# Nanobody design against an Aspergillaceae Kp4 domain protein

The target was a killer toxin Kp4 domain-containing protein from Aspergillaceae.

Target sequence: MKSIAFLLLAVPLSLADNCRPNIQYCGYNLLKRGNYYAQINDALRDANQPTDETHVDQGLFWCTGGANGEITFISFCQSGCHDGGTGRSDWCN

Starting nanobody, numbered sequentially rather than by an antibody scheme: QVQLVESGGGLVQAGGSLRLSCTASGYTGKFWSMAWYRQAPGKERELVAAIFYKGITFYADSVKGRFTISRDNTKNTVSLQMDSLKPEDTAVYYCNALLPSRNSGKPDEFWGQGTQVTVSS

All structures and binding outcomes described here were predicted by computation, and none was measured.

Round 1. With P100->Q in CDR3, the modelled interface improved. Proline had made no steady contact, whereas glutamine hydrogen-bonded to target Q24 and lay against target I74, which binder W32 now also reached. The longer, polar side chain probably supplied a bond that the proline ring could not. The mutation entered the parent sequence.

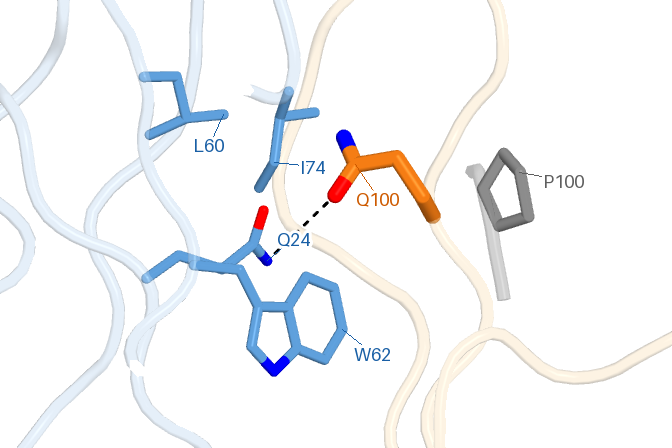
P100->Q beside target Q24, L60, W62 and I74, with the old side chain gray, the new one orange and target residues blue. In every panel, a dashed line is a polar contact in that particular model; the discussion ignores those that don't recur across predictions.

Round 2. The CDR3 pair N96->Y and L98->Y came out far behind the parent sequence in the prediction. Binder N96 had grazed target N22, and binder L98 had rested on target W62, but the variant could not be placed with confidence. Two large rings may have crowded this part of the interface, although neither was tested alone. Both were discarded.

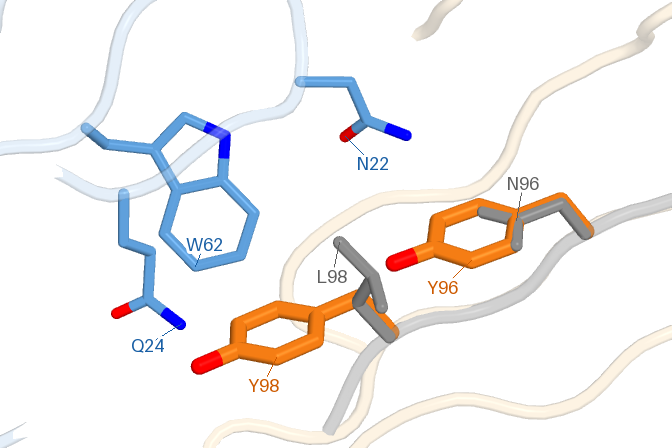
N96->Y and L98->Y, overlaid on the parent pose, with target N22, Q24 and W62.

Round 3. W32->I in CDR1 and F52->H in CDR2 made the nanobody more likely to bind, by the model, and both were kept. The pose shifted, and binder position 32 moved from target W62 and I74 to target Q24. Binder F52 had touched target N22, W62 and T64; histidine stayed against W62, reached I74 and hydrogen-bonded to Q24. A ring with polar nitrogens plausibly suited this mixed surface, though the two mutations were not separated. Binder A50 and I56 also gained contact with target W62, and binder K54 with target I74, while binder L98, G105 and P107 lost their links to target W62, C92 and Q24, respectively.

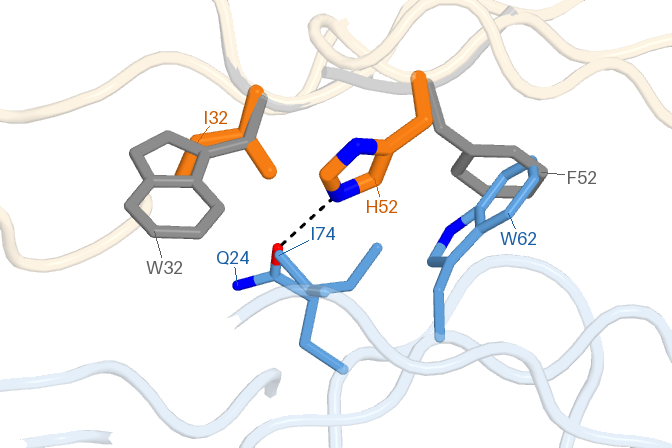
W32->I and F52->H with target Q24, W62 and I74, the old binder overlaid on the new pose.

Round 4. Under I56->A in CDR2 and P107->S in CDR3, the modelled interface deteriorated. Alanine kept isoleucine's contact with target W62 but lost target T72. Proline had sat against target W91, whereas serine only skimmed the target loop from R88 to W91. A new salt bridge from binder D108 to target R88 and a contact from binder L98 to target S89 did not compensate, and the pair was dropped.

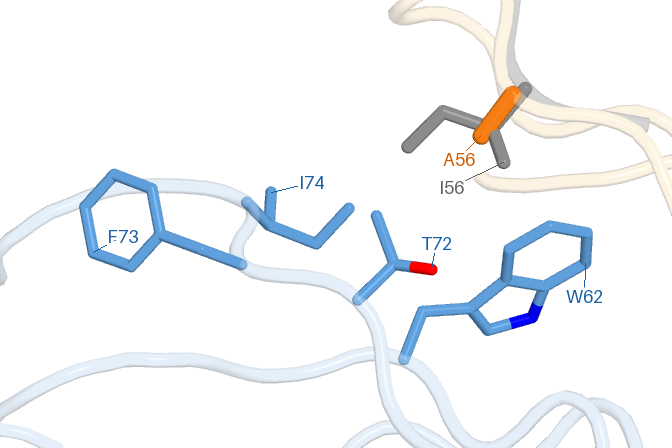
I56->A with target W62, T72, F73 and I74.

Round 5. F58->N in CDR2, combined with P107->N, came out behind in the prediction and was not kept. Binder N58 retained phenylalanine's contact with target T64, bonded to its backbone and reached target W62. Binder N107 only brushed target W91 and its surroundings. As in round 4, losing proline's fit against the tryptophan ring was a possible cause, but it was not isolated.

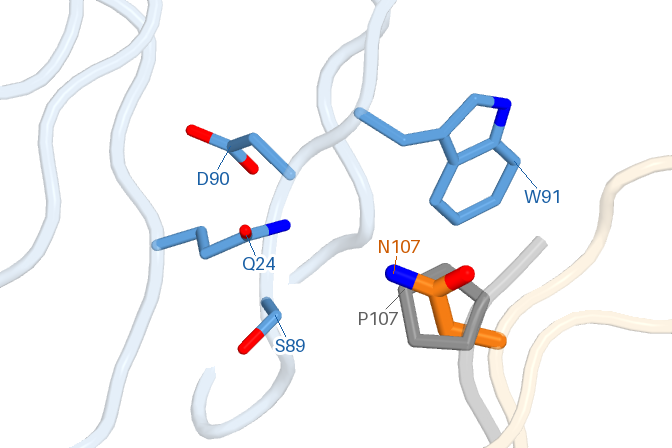
P107->N with target Q24, S89, D90 and W91.

Round 6. By the model, S33->R in CDR1 with H52->Y left the nanobody far less likely to bind. Binder S33 and H52 had hydrogen-bonded to target N22 and Q24, respectively, and the variant had no reliable pose. The larger replacements may not have fitted at these polar contacts. The parent sequence stood.

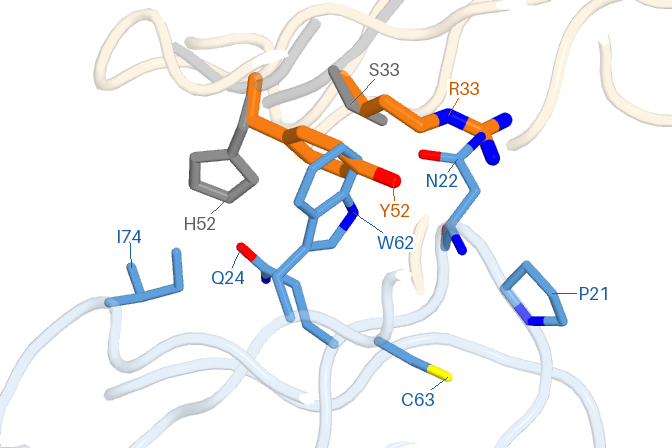
S33->R and H52->Y, overlaid on the parent pose, with target P21, N22, Q24, W62, C63 and I74.

Round 7. K106->L in CDR3 made the modelled interface deteriorate and was rejected. Lysine had lain against target W91, but leucine found no lasting contact. The pose shifted, and binder P107 also lost that tryptophan, which binder Q100 and R102 touched instead. A long, positively charged side chain apparently suited the aromatic ring better than a branched hydrophobic one.

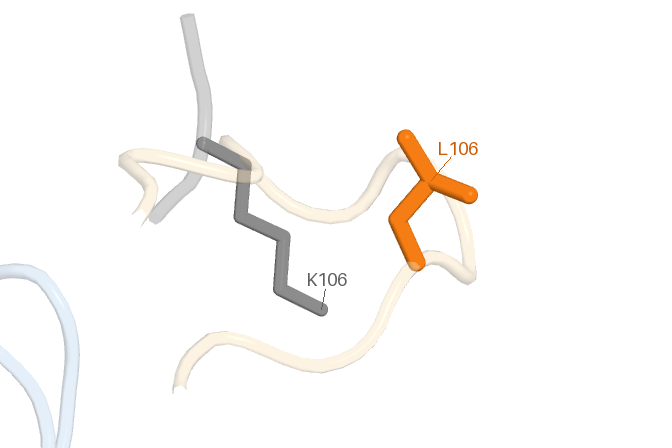
K106->L, with the old binder overlaid on the new pose.

Round 8. Together, I56->A and F58->Y came out ahead in the prediction. Alanine preserved the contacts with target W62 and T72, while the ring at binder position 58 moved from target T64 to P21 and G65. Aromatic rings often sit well against proline and glycine, which may have helped, but neither mutation could be credited alone. Both joined the parent sequence.

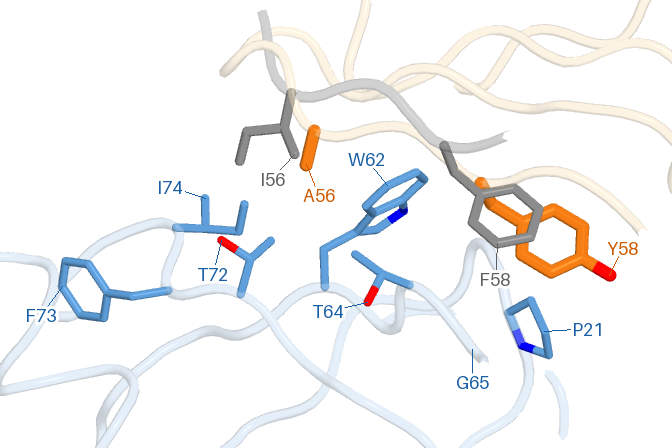
I56->A and F58->Y with target P21, W62, T64, G65, T72, F73 and I74.

Round 9. The P107->V variant was less likely to bind, by the model, and proline was retained. Valine still touched target W91 and added S89, and binder Y58 gained target T64. However, binder K106 now lay near target R88, another positive charge. Proline may have mattered for shaping CDR3 as well as for touching the tryptophan.

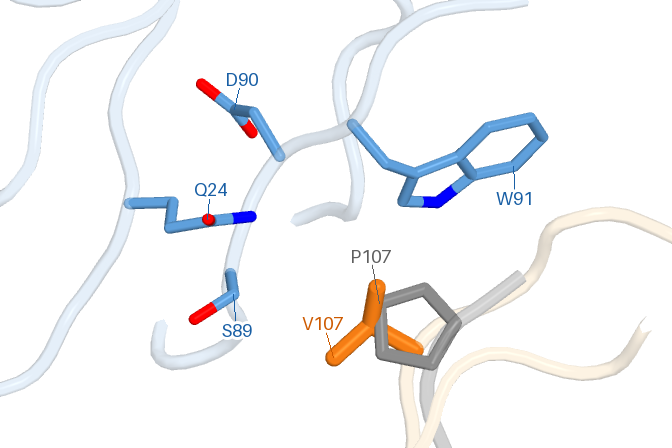
P107->V with target Q24, S89, D90 and W91.

Round 10. With I32->N and K106->V, the modelled interface deteriorated sharply. Asparagine kept isoleucine's contact with target Q24. Valine, however, left target W91 and only grazed target R88, and binder P107 lost the tryptophan too. This resembled round 7, although a cost from I32->N could not be excluded. Neither mutation was kept.

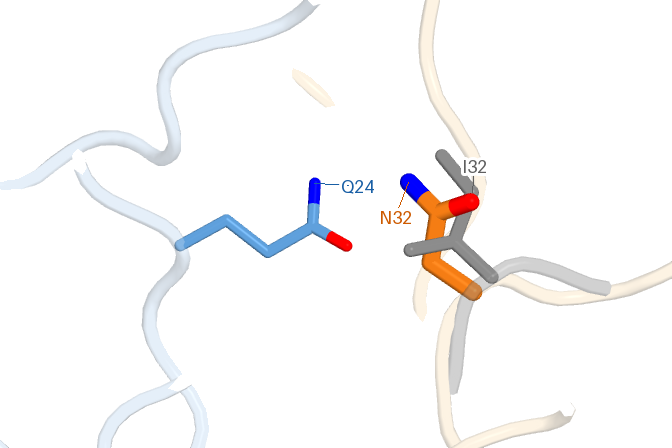
I32->N with target Q24.

Round 11. A50->K and Y58->T, both in CDR2, came out far behind in the prediction and were discarded. Binder A50 had nestled against target N22 and W62, and binder Y58 against target P21 and G65; the variant gave no trustworthy pose. Lysine may have been too large for alanine's place, but its effect was not separated from the loss of the ring.

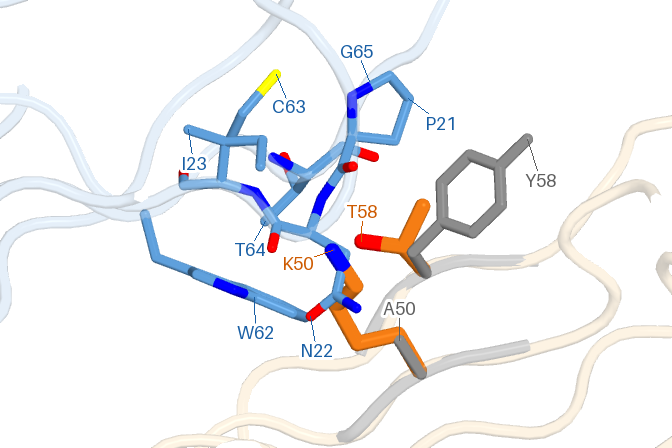
A50->K and Y58->T, overlaid on the parent pose, with target P21, N22, W62, T64 and G65 among those drawn.

Round 12. Y53->F in CDR2 with Y58->G left the prediction about level, and the parent sequence stayed. Binder position 53 lost a faint contact with target I74. Glycine gave up target P21 and G65 and only brushed W62 and T64. New contacts may have offset this: binder Y37 hydrogen-bonded to target N22, and binder D61 and P107 reached target G66 and S89, respectively.

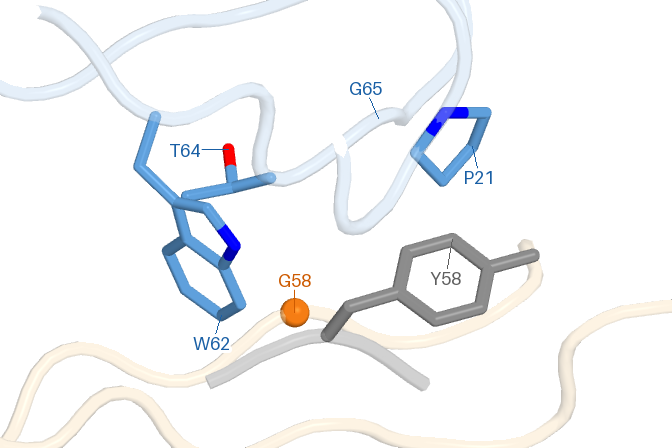
Y58->G with target P21, W62, T64 and G65.

Round 13. S104->N in CDR3 made no appreciable difference to the modelled interface and was not adopted. Both side chains only grazed target W91, which suggested a peripheral position.

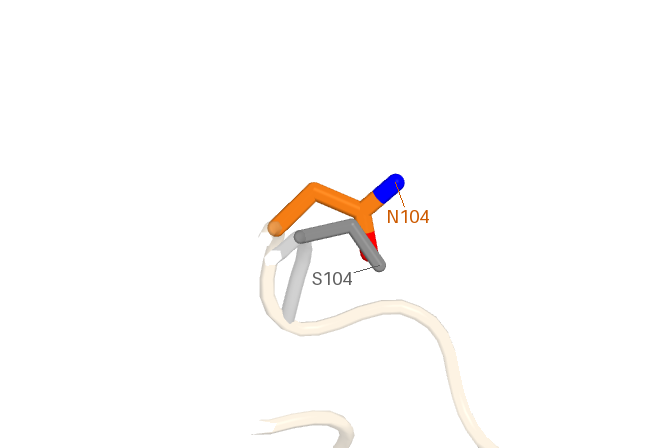
Close-up of S104->N.

Round 14. Y53->R made the nanobody more likely to bind, by the model, and was carried forward. Tyrosine had made only glancing contact with target I74, and arginine had no steady partner on the target. The contacts did not explain the gain.

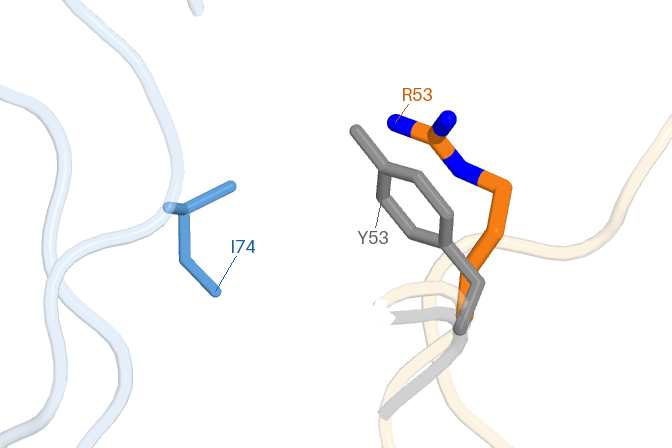
Y53->R with target I74.

Round 15. K106->R came out about even with the parent sequence in the prediction, so lysine stayed. Arginine kept the contact with target W91, consistent with a preference for a long, positive side chain. Binder K54 lost its hydrogen bond to the backbone of target I74 without evident cost.

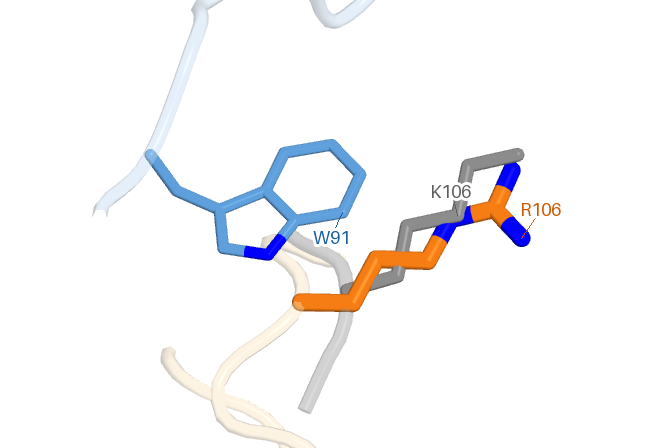
K106->R with target W91.

Round 16. After S101->N in CDR3, the nanobody was about as likely to bind as before, by the model. Neither residue engaged the target consistently, and the bond from binder K54 to target I74 again disappeared with little effect. Serine was retained.

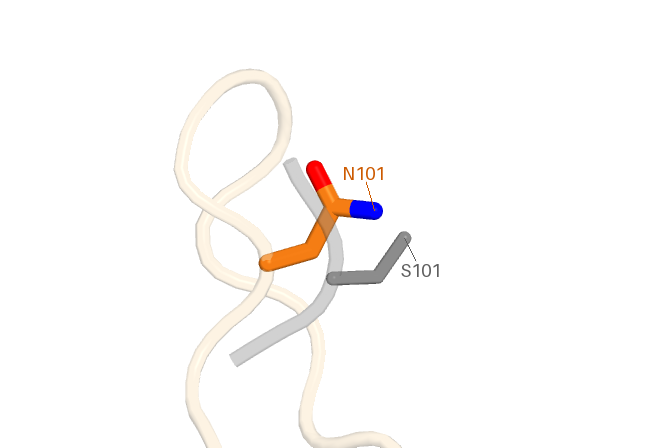
Close-up of S101->N.

Round 17. Y58->N caused the modelled interface to deteriorate greatly and was rejected. Asparagine exchanged target P21 and G65 for W62 and T64, bonding to the T64 backbone. Binder Y37 gained a hydrogen bond to target N22, while binder H52 lost its packing against target Q24 and binder K54 its bond to target I74. Since glycine had been tolerated in round 12, albeit with Y53->F, the cost may have come from asparagine's own interactions rather than simply the missing ring.

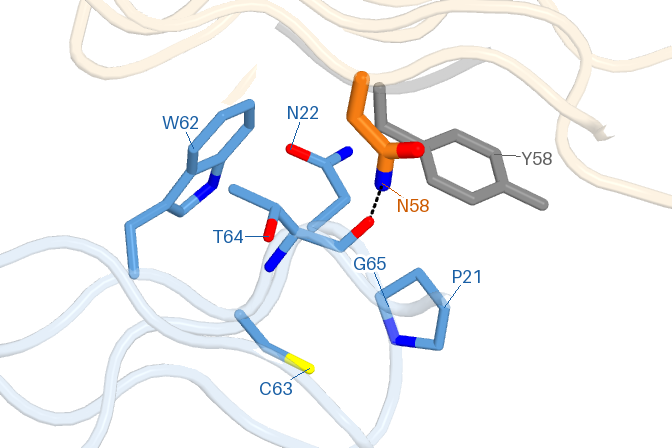
Y58->N with target P21, N22, W62, C63, T64 and G65.

Round 18. G29->Y in CDR1 with K106->R fell far behind in the prediction, and both were dropped. Binder position 29 had no steady contact before or after. Arginine stayed on target W91 but approached the like-charged target R88, and binder H52 no longer packed against target Q24. Because K106->R alone had been neutral, G29->Y or the combination was implicated, perhaps through a change in CDR1 shape.

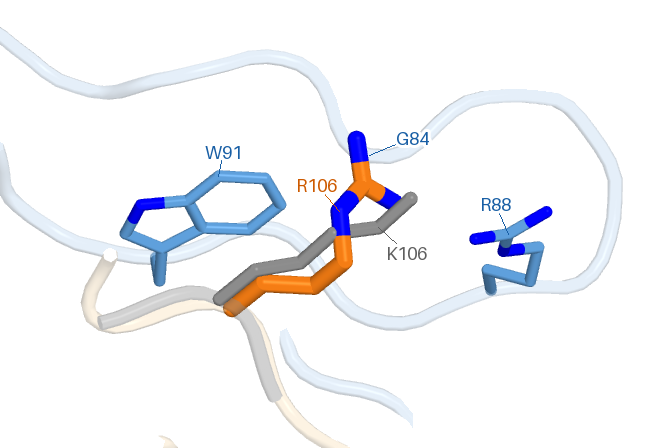
K106->R with target G84, R88 and W91.

Round 19. With Y58->R, the nanobody was far less likely to bind, by the model, so tyrosine stayed. Arginine left target P21 and G65 to lie on target T64 and bond to its backbone. Binder framework residue L47 lost target P21, and binder K54 lost its bond to target I74. As with asparagine, a polar side chain drawn to target T64 seemed to disturb neighbouring contacts.

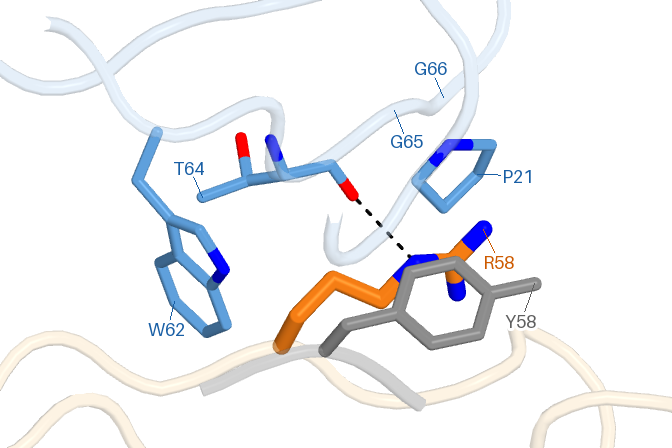
Y58->R with target P21, W62, T64, G65 and G66.

The best design was that of round 14, carrying W32->I, F52->H, Y53->R, I56->A, F58->Y and P100->Q. It came out far ahead of the starting nanobody in the prediction, with a confidently modelled interface.

Final sequence: QVQLVESGGGLVQAGGSLRLSCTASGYTGKFISMAWYRQAPGKERELVAAIHRKGATYYADSVKGRFTISRDNTKNTVSLQMDSLKPEDTAVYYCNALLQSRNSGKPDEFWGQGTQVTVSS

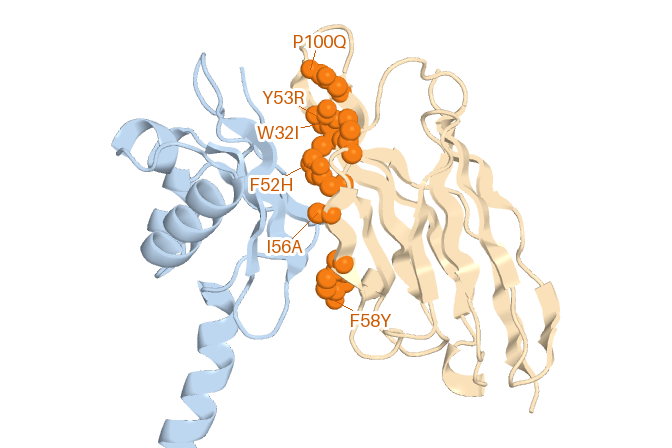
The final complex, with the target pale blue, the binder pale orange and side chains that differ from the start as orange spheres.

The predictions favored a binder that covered the target's strand residues N22, Q24, W62 and I74 with CDR1 and CDR2. Binder S33 and H52 supplied hydrogen bonds to target N22 and Q24, and the small binder residues A50 and A56 lay against target W62. Binder I32 and K54 touched target Q24 and I74, respectively, while binder L47 and Y58 covered target P21. At the target's loop residue W91, the model preferred lysine or arginine at binder position 106 and proline at 107. Binder Q100 and R53 were each favored when introduced, although neither was among the final interface contacts.

The predictions disfavored leucine at binder position 106, valine at 107, and asparagine or arginine at 58, where an added hydrogen bond came with a much poorer modelled interface. Larger residues at binder positions 29, 33, 50, 52, 96 and 98 also looked best avoided, though that evidence came only from paired mutations.